# Substitutions at an antibody interface with AlkR

The binder, an antibody Fv, covered a largely helical surface where a cluster of glutamates lay beside an aromatic patch. This surface belonged to the target, the HTH-type transcriptional regulator AlkR from Actinomycetes. All structures and outcomes here were predicted, and none was measured.

Target sequence: MSRRSFARHFRSATGTSPHAWLRDQRLSLAEELLETTGLSIEQIATRVGYRHAAILREQFAARRGVSPSAYRRTFRRA

Starting design: VH: EVQLVQSGAEVKKPGESLKISCKGSGYTFTNYPIGWVRQMPGKGLEWMGFIRTYIGSTNYAPSFQGQVTISADKSISTAYLQWSSLKASDTAMYYCARLTIPRERRVFDSWGQGTLVTVSS VL: DIQMTQSPSSLSASVGDRVTITCRASQSIDSYLAWYQQKPGKAPKLLIYAASSLQSGVPSRFSGSGSGTDFTLTISSLQPEDFATYYCQQLLGPPKTFGQGTKVEIK

Structure prediction before any mutation:
Amino acid sequence: MSRRSFARHFRSATGTSPHAWLRDQRLSLAEELLETTGLSIEQIATRVGYRHAAILREQFAARRGVSPSAYRRTFRRA
Amino acid sequence: EVQLVQSGAEVKKPGESLKISCKGSGYTFTNYPIGWVRQMPGKGLEWMGFIRTYIGSTNYAPSFQGQVTISADKSISTAYLQWSSLKASDTAMYYCARLTIPRERRVFDSWGQGTLVTVSS
Amino acid sequence: DIQMTQSPSSLSASVGDRVTITCRASQSIDSYLAWYQQKPGKAPKLLIYAASSLQSGVPSRFSGSGSGTDFTLTISSLQPEDFATYYCQQLLGPPKTFGQGTKVEIK
Repeated sequence: MSRRSFARHFRSATGTSPHAWLRDQRLSLAEELLETTGLSIEQIATRVGYRHAAILREQFAARRGVSPSAYRRTFRRA
Repeated sequence: EVQLVQSGAEVKKPGESLKISCKGSGYTFTNYPIGWVRQMPGKGLEWMGFIRTYIGSTNYAPSFQGQVTISADKSISTAYLQWSSLKASDTAMYYCARLTIPRERRVFDSWGQGTLVTVSS
Repeated sequence: DIQMTQSPSSLSASVGDRVTITCRASQSIDSYLAWYQQKPGKAPKLLIYAASSLQSGVPSRFSGSGSGTDFTLTISSLQPEDFATYYCQQLLGPPKTFGQGTKVEIK
């Protein structure tokens, strides 16, 4: 299967590109871990497949509009 | 009082688009994700996915990925479930529900009344 | 995905009976499990959260137990209003899957 054929098939089946899909999966897992655990941002970054916490912070802020720490704080006060 | 009020029943033909709504009141909308659940006639509850209303991120069950769109407008405390092209197999009751976040009480504690969607020729 | 298997799929019981419904997860979900009641034409209603915690306003005849993979909903003395379909749901991972349901019917 060619790279273009795989990407076309993947988009047909999922509605997104393979790269965007992987990014969304990593961020979605990070969101779940921020909600359900006390793991540090460093630990979460490693768990979801980033080399460094800085990368998670950058991607999360770019895609979600807030920092991981700010997100976690929103529902801890509740 | 926490309430989730859904839009009214819909009768549609195959191929038509549809967007149904779920309006939350009595609480801070952005503090709780909103999930969507399908129940086909005579069948059990099926998890479709949710939206984290504060940050706008979505998560879909595999069988619904690419089949529906979940969105929200937090300025009016409303979540949406949308089809670009309905099929007869989309005939079902659709519920919205809010998810509590804290791990010790993680659950869908409030449910909308349901929206019946009927798709027929 | 975490599969949730309920047993039995249906049962018949009389008012006053003790009813036990089980739910098994395909992998450990700790205590991230809820039980819901649904009557025909109505939205599901939360009964039990965190496997064993009773939701406010739910009668004390309902109880939940278990952790890990095996969970039980018990109705200690069935009342006429308890004839309904019951669902478990795991809340640990996405997708947040339901069991297939257990219909409790009058004998």

Binder residues carry the prefix H: (heavy chain) or L: (light chain), target residues carry none, and numbering is sequential along each chain. Each variant was built on and compared with the current lead, initially the starting design, and its substitutions were kept only where stated.

## H:R52G

With H:R52G present, the binder's predicted hold loosened sharply. H:R52, in CDR-H2, had packed against E31 and formed salt bridges with E31, E32 and E35. Glycine offers neither charge nor reach, which probably explained why no reliable binding mode emerged.

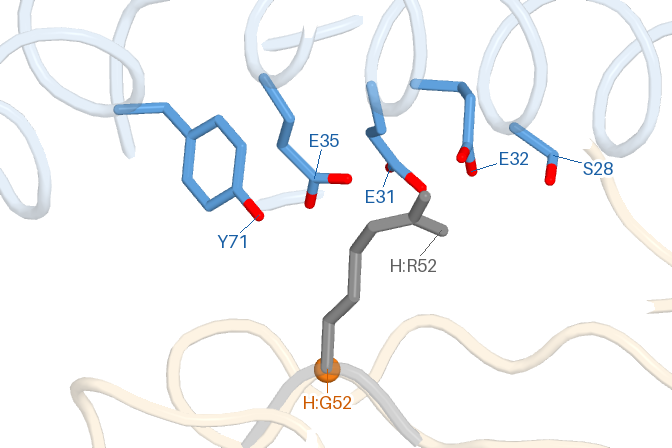
H:R52G overlaid on the lead's pose near E31, E32 and E35, with the old side chain gray, the new one orange and target residues blue. In every panel, a dashed line is a polar contact in that particular model; the discussion ignores those that don't recur across predictions.

## H:S57W

The H:S57W variant was predicted to perform far worse than the current lead. The CDR-H2 serine had hydrogen-bonded to E31 and rested against R64. Tryptophan lacks that hydroxyl and may have been too bulky for the space, although its placement was uncertain.

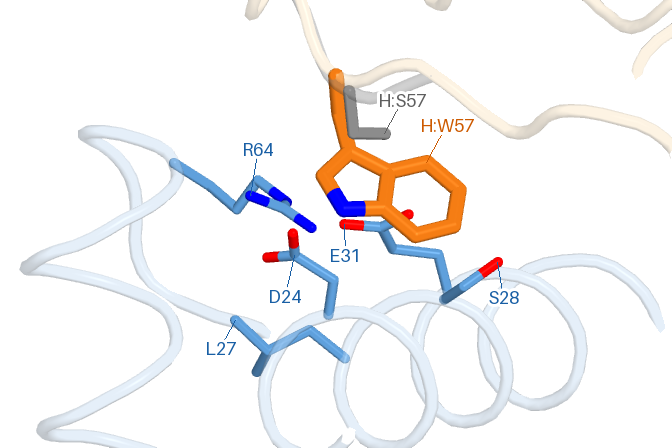
H:S57W overlaid on the lead's pose near E31 and R64.

## H:R103K + L:K96N

When H:R103K + L:K96N was tried, modelled binding dropped steeply. H:R103, in CDR-H3, had packed against T36 and hydrogen-bonded to its backbone, while L:K96, in CDR-L3, had formed a salt bridge with E32. Lysine is shorter than arginine and asparagine is uncharged, so either change could have caused the loss of a defined pose.

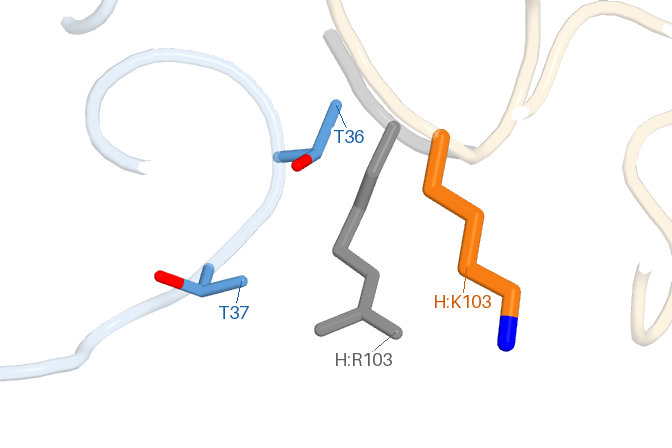
H:R103K overlaid on the lead's pose beside T36 and T37.

## H:S57V + H:I101Y

Predicted binding went far down with H:S57V + H:I101Y. Valine removed the hydroxyl that had bonded to E31, and tyrosine put a large ring where the CDR-H3 isoleucine had lain against E35 and F75. The complex was poorly defined, and the two effects could not be separated.

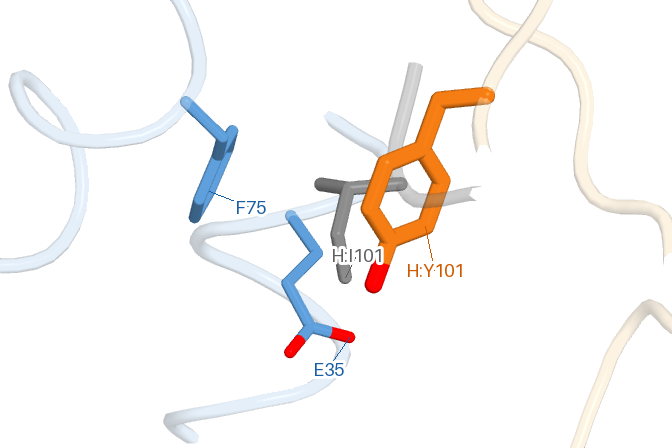
H:I101Y overlaid on the lead's pose beside E35 and F75.

## H:I101W

Calculations indicated that H:I101W strongly disfavored complex formation. No dependable arrangement replaced the isoleucine's packing against E35 and F75. Because this substitution came alone, it suggested that the site had little room for a large ring, even a hydrophobic one.

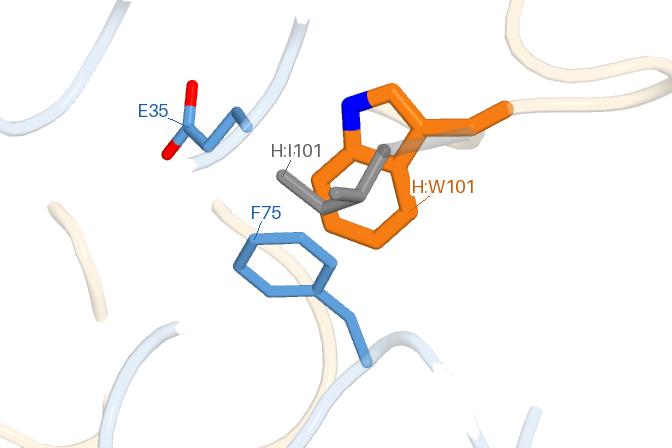
H:I101W overlaid on the lead's pose beside E35 and F75.

## H:Y54R + L:P94Y

With H:Y54R + L:P94Y in place, the computed hold weakened greatly. H:Y54, in CDR-H2, had packed against Y71 and T74, whereas L:P94, in CDR-L3, had only grazed E32. The new contacts were unresolved; altered packing or loss of proline's restraint on the loop could have been responsible.

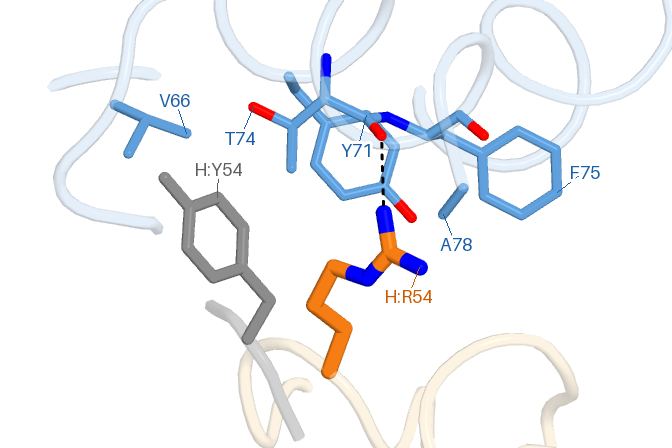
H:Y54R with V66, Y71 and T74.

## H:R103Y + H:R106H

The H:R103Y + H:R106H variant fell far short of the current lead in the predictions. Both CDR-H3 arginines had contacted T36, and H:R106 had formed salt bridges with E32 and E35. The variant found no convincing pose, plausibly because tyrosine and mostly neutral histidine stripped positive charge from a loop facing acidic residues.

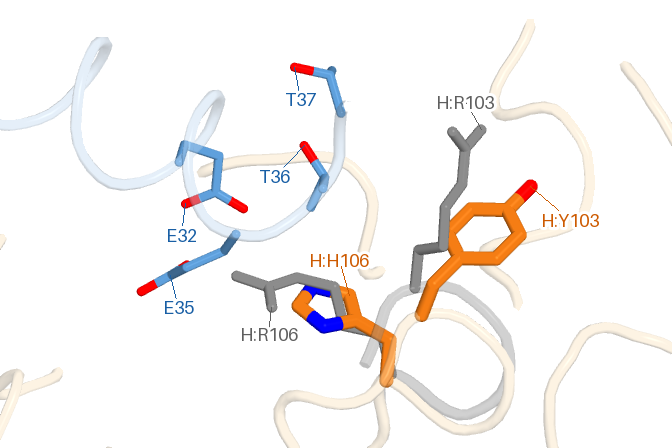
H:R103Y + H:R106H overlaid on the lead's pose near E32, E35 and T36.

## L:Y32T + L:K96R

When L:Y32T + L:K96R was tried, modelled binding fell sharply. L:Y32, in CDR-L1, had only brushed T36, and L:K96 had paired with E32. Arginine kept the charge, yet the pose became unreliable. Its bulkier tip may have fitted poorly, but an effect of the threonine could not be excluded.

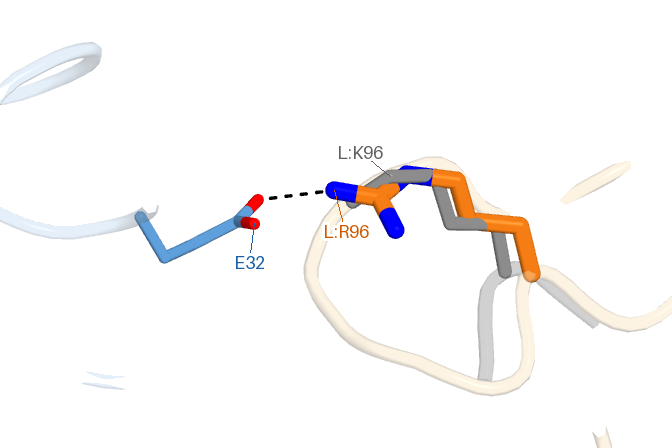
L:K96R with target residue E32.

## H:I101V

Predicted binding went up with H:I101V, and this variant became the current lead. Valine packed against E35 and F75 just as isoleucine had, so the contacts alone did not explain the gain. Together with the tryptophan and tyrosine variants, the result suggested a tight site suited to a compact aliphatic side chain.

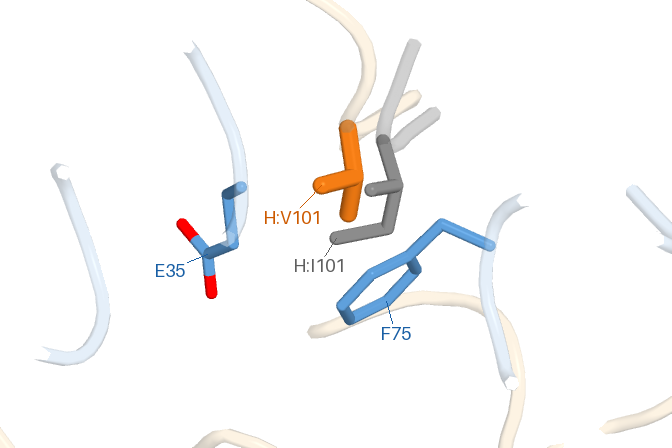
H:I101V with E35 and F75.

## L:Y32I

Calculations indicated that L:Y32I favored complex formation, and it joined H:I101V in the current lead. The tyrosine had made a glancing contact with T36, while isoleucine made no persistent contact with the target. The interface offered no clear explanation, and the benefit may have been indirect.

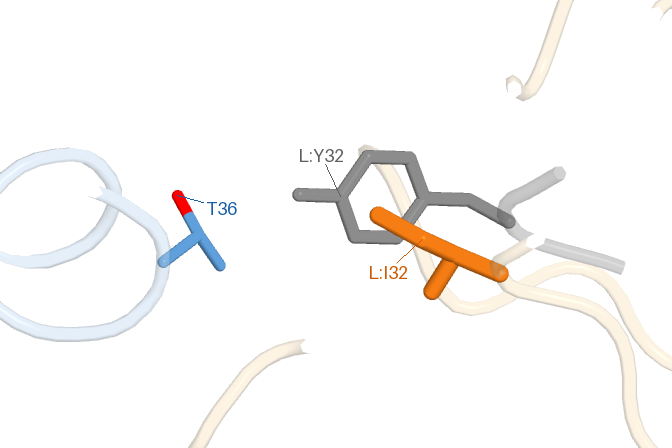
L:Y32I with T36.

## H:R52N + L:P94R

With H:R52N + L:P94R present, the predicted hold loosened severely. Neutral asparagine could not reproduce the arginine's salt bridges to E31, E32 and E35, and the proline, which by now packed against E32, was also lost. The absence of a settled pose echoed H:R52G, though both substitutions may have contributed.

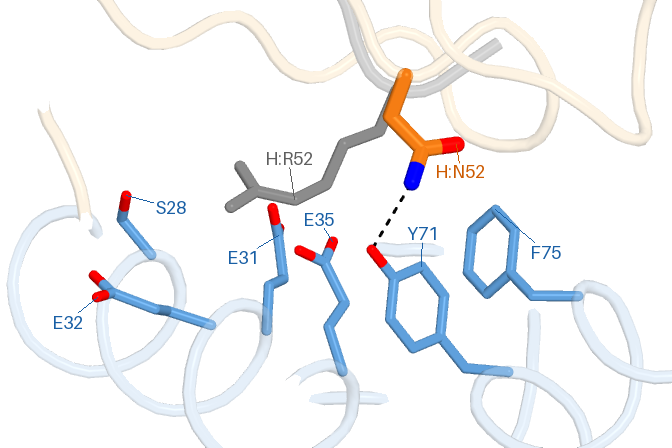
H:R52N with E31, E32 and E35.

## H:P102G

The H:P102G variant was predicted to perform worse than the current lead. The CDR-H3 proline had packed against F75; glycine instead made a backbone-to-backbone hydrogen bond with E35. New packing also appeared between H:R52 and E35 and between H:R103 and T37. These gains apparently did not offset the lost F75 contact or the likely increase in loop flexibility.

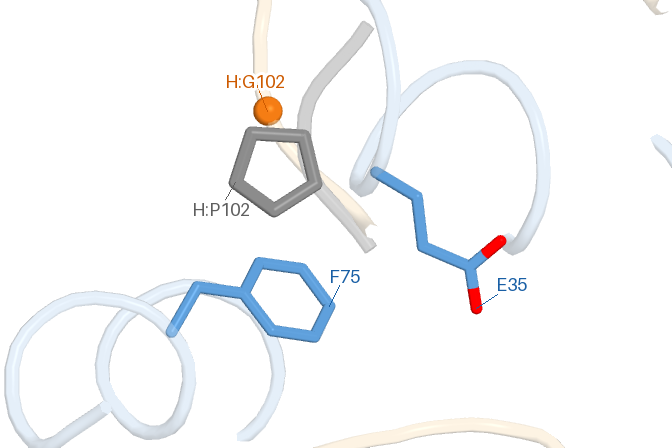
H:P102G with E35 and F75.

## H:F50Y + H:Y54W

When H:F50Y + H:Y54W was tried, computed binding dropped heavily. H:F50, in CDR-H2, had lightly touched E32, and H:Y54 had lain against V66, Y71 and T74. Both replacements added bulk, so crowding was possible, but no trustworthy structure was available to locate it.

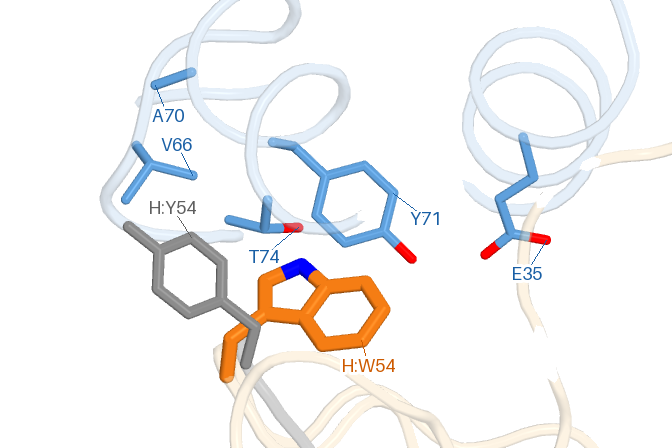
H:Y54W overlaid on the lead's pose near V66, Y71 and T74.

## H:N59S

Predicted binding stayed about level with H:N59S, which was not kept. The CDR-H2 asparagine had hydrogen-bonded to S28, which the shorter serine scarcely reached. That bond therefore seemed to contribute little, as often happens when water can satisfy the same polar groups.

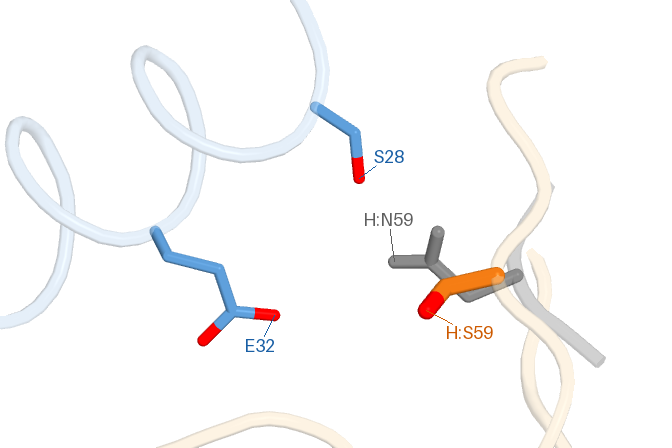
H:N59S with S28 and E32.

## H:I55E

Calculations indicated that H:I55E strongly disfavored complex formation. The CDR-H2 isoleucine had nestled among E31, R64 and Y71, whereas the variant could not be placed with confidence. Glutamate probably sacrificed nonpolar packing while bringing a repulsive charge close to E31.

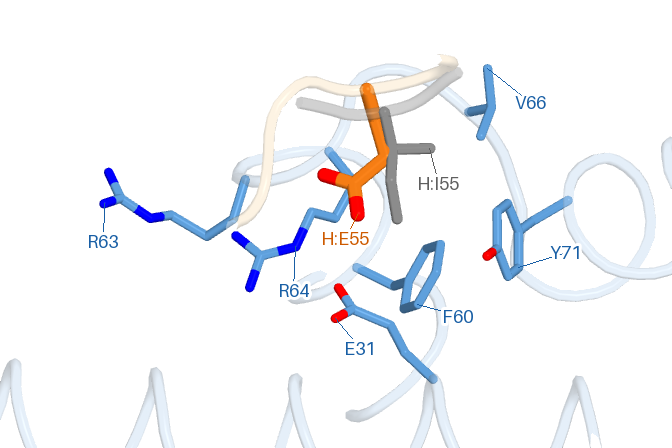
H:I55E overlaid on the lead's pose near E31, R64 and Y71.

## H:N31T

With H:N31T present, the predicted hold was essentially unchanged, and the current lead stood. The CDR-H1 asparagine had rested against A78 in a target loop, while threonine only skimmed T74 and F75. This exchange of peripheral contacts appeared to matter little.

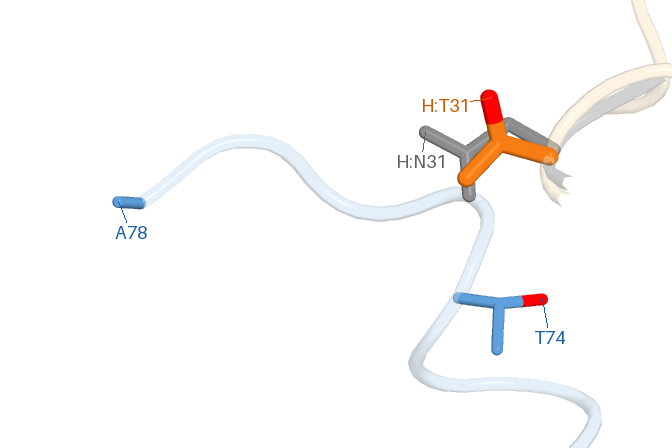
H:N31T with T74 and A78.

## H:R52L + H:P102K

The H:R52L + H:P102K variant was predicted to perform far worse than the current lead. Leucine removed the charge facing E31, E32 and E35, and lysine replaced the proline that had lain against F75. No credible pose remained. Single substitutions had already proved costly at both positions, so neither took sole blame.

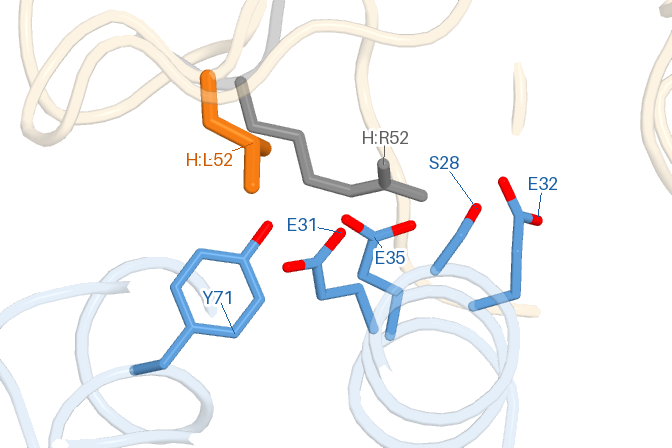
H:R52L overlaid on the lead's pose near E31, E32 and E35.

## H:Y54K + H:N59T

When H:Y54K + H:N59T was tried, modelled binding rose, and both substitutions were kept. Lysine retained the packing against Y71 and T74 but not V66, while threonine reduced the S28 hydrogen bond to a faint touch. Lysine's flexible chain can lie along an aromatic ring, and its charge may have suited the nearby acidic surface. Neither substitution was tested alone, however, and the contacts did not account for the gain.

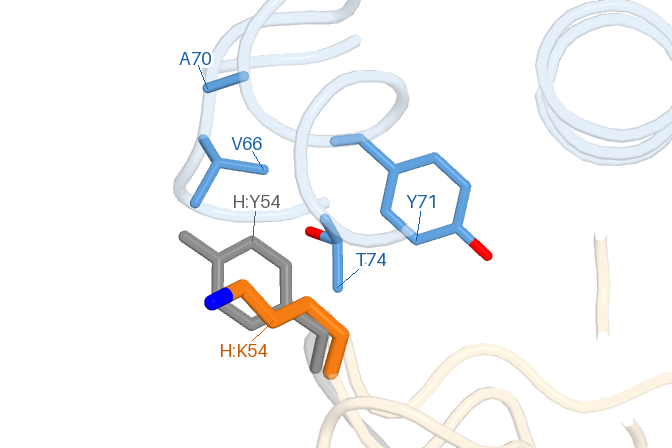
H:Y54K with V66, Y71 and T74.

## H:Y54K + H:N59T + H:I101V + L:Y32I

The best design carried these four substitutions. It had a confidently modelled interface and was predicted to bind far better than the starting design.

Final design: VH: EVQLVQSGAEVKKPGESLKISCKGSGYTFTNYPIGWVRQMPGKGLEWMGFIRTKIGSTTYAPSFQGQVTISADKSISTAYLQWSSLKASDTAMYYCARLTVPRERRVFDSWGQGTLVTVSS VL: DIQMTQSPSSLSASVGDRVTITCRASQSIDSILAWYQQKPGKAPKLLIYAASSLQSGVPSRFSGSGSGTDFTLTISSLQPEDFATYYCQQLLGPPKTFGQGTKVEIK

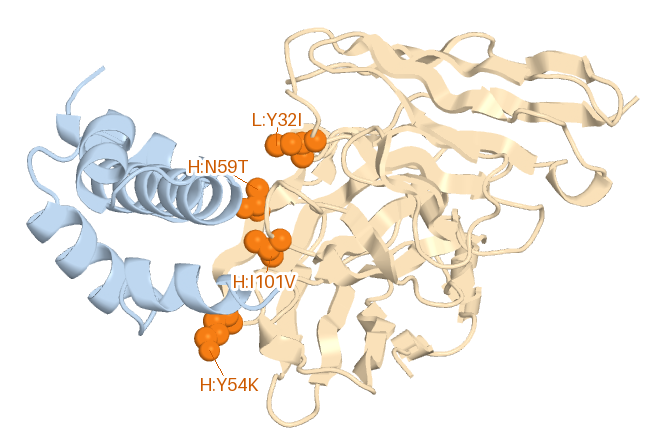
The whole final complex, with the target pale blue, the binder pale orange and side chains that differ from the start as orange spheres.

## What the predictions favored

The predictions favored positive side chains facing E31, E32 and E35. The evidence was clearest for arginine at H:52. H:R106 and L:K96 supplied further salt bridges and H:R103 bonded to the T36 backbone, although these were changed only in paired substitutions.

Around the charged center, the preferred residues were compact: serine at H:57 to bond with E31, isoleucine at H:55 against R64 and Y71, and valine at H:101 and proline at H:102 against F75. Lysine served at H:54 when accompanied by threonine at H:59, isoleucine was preferred to tyrosine at L:32, and H:31 and H:59 tolerated small polar replacements.

The changes to avoid were removing positive charge opposite the glutamates, placing an acid at H:55, putting large rings at H:57 or H:101, and giving up the proline in CDR-H3.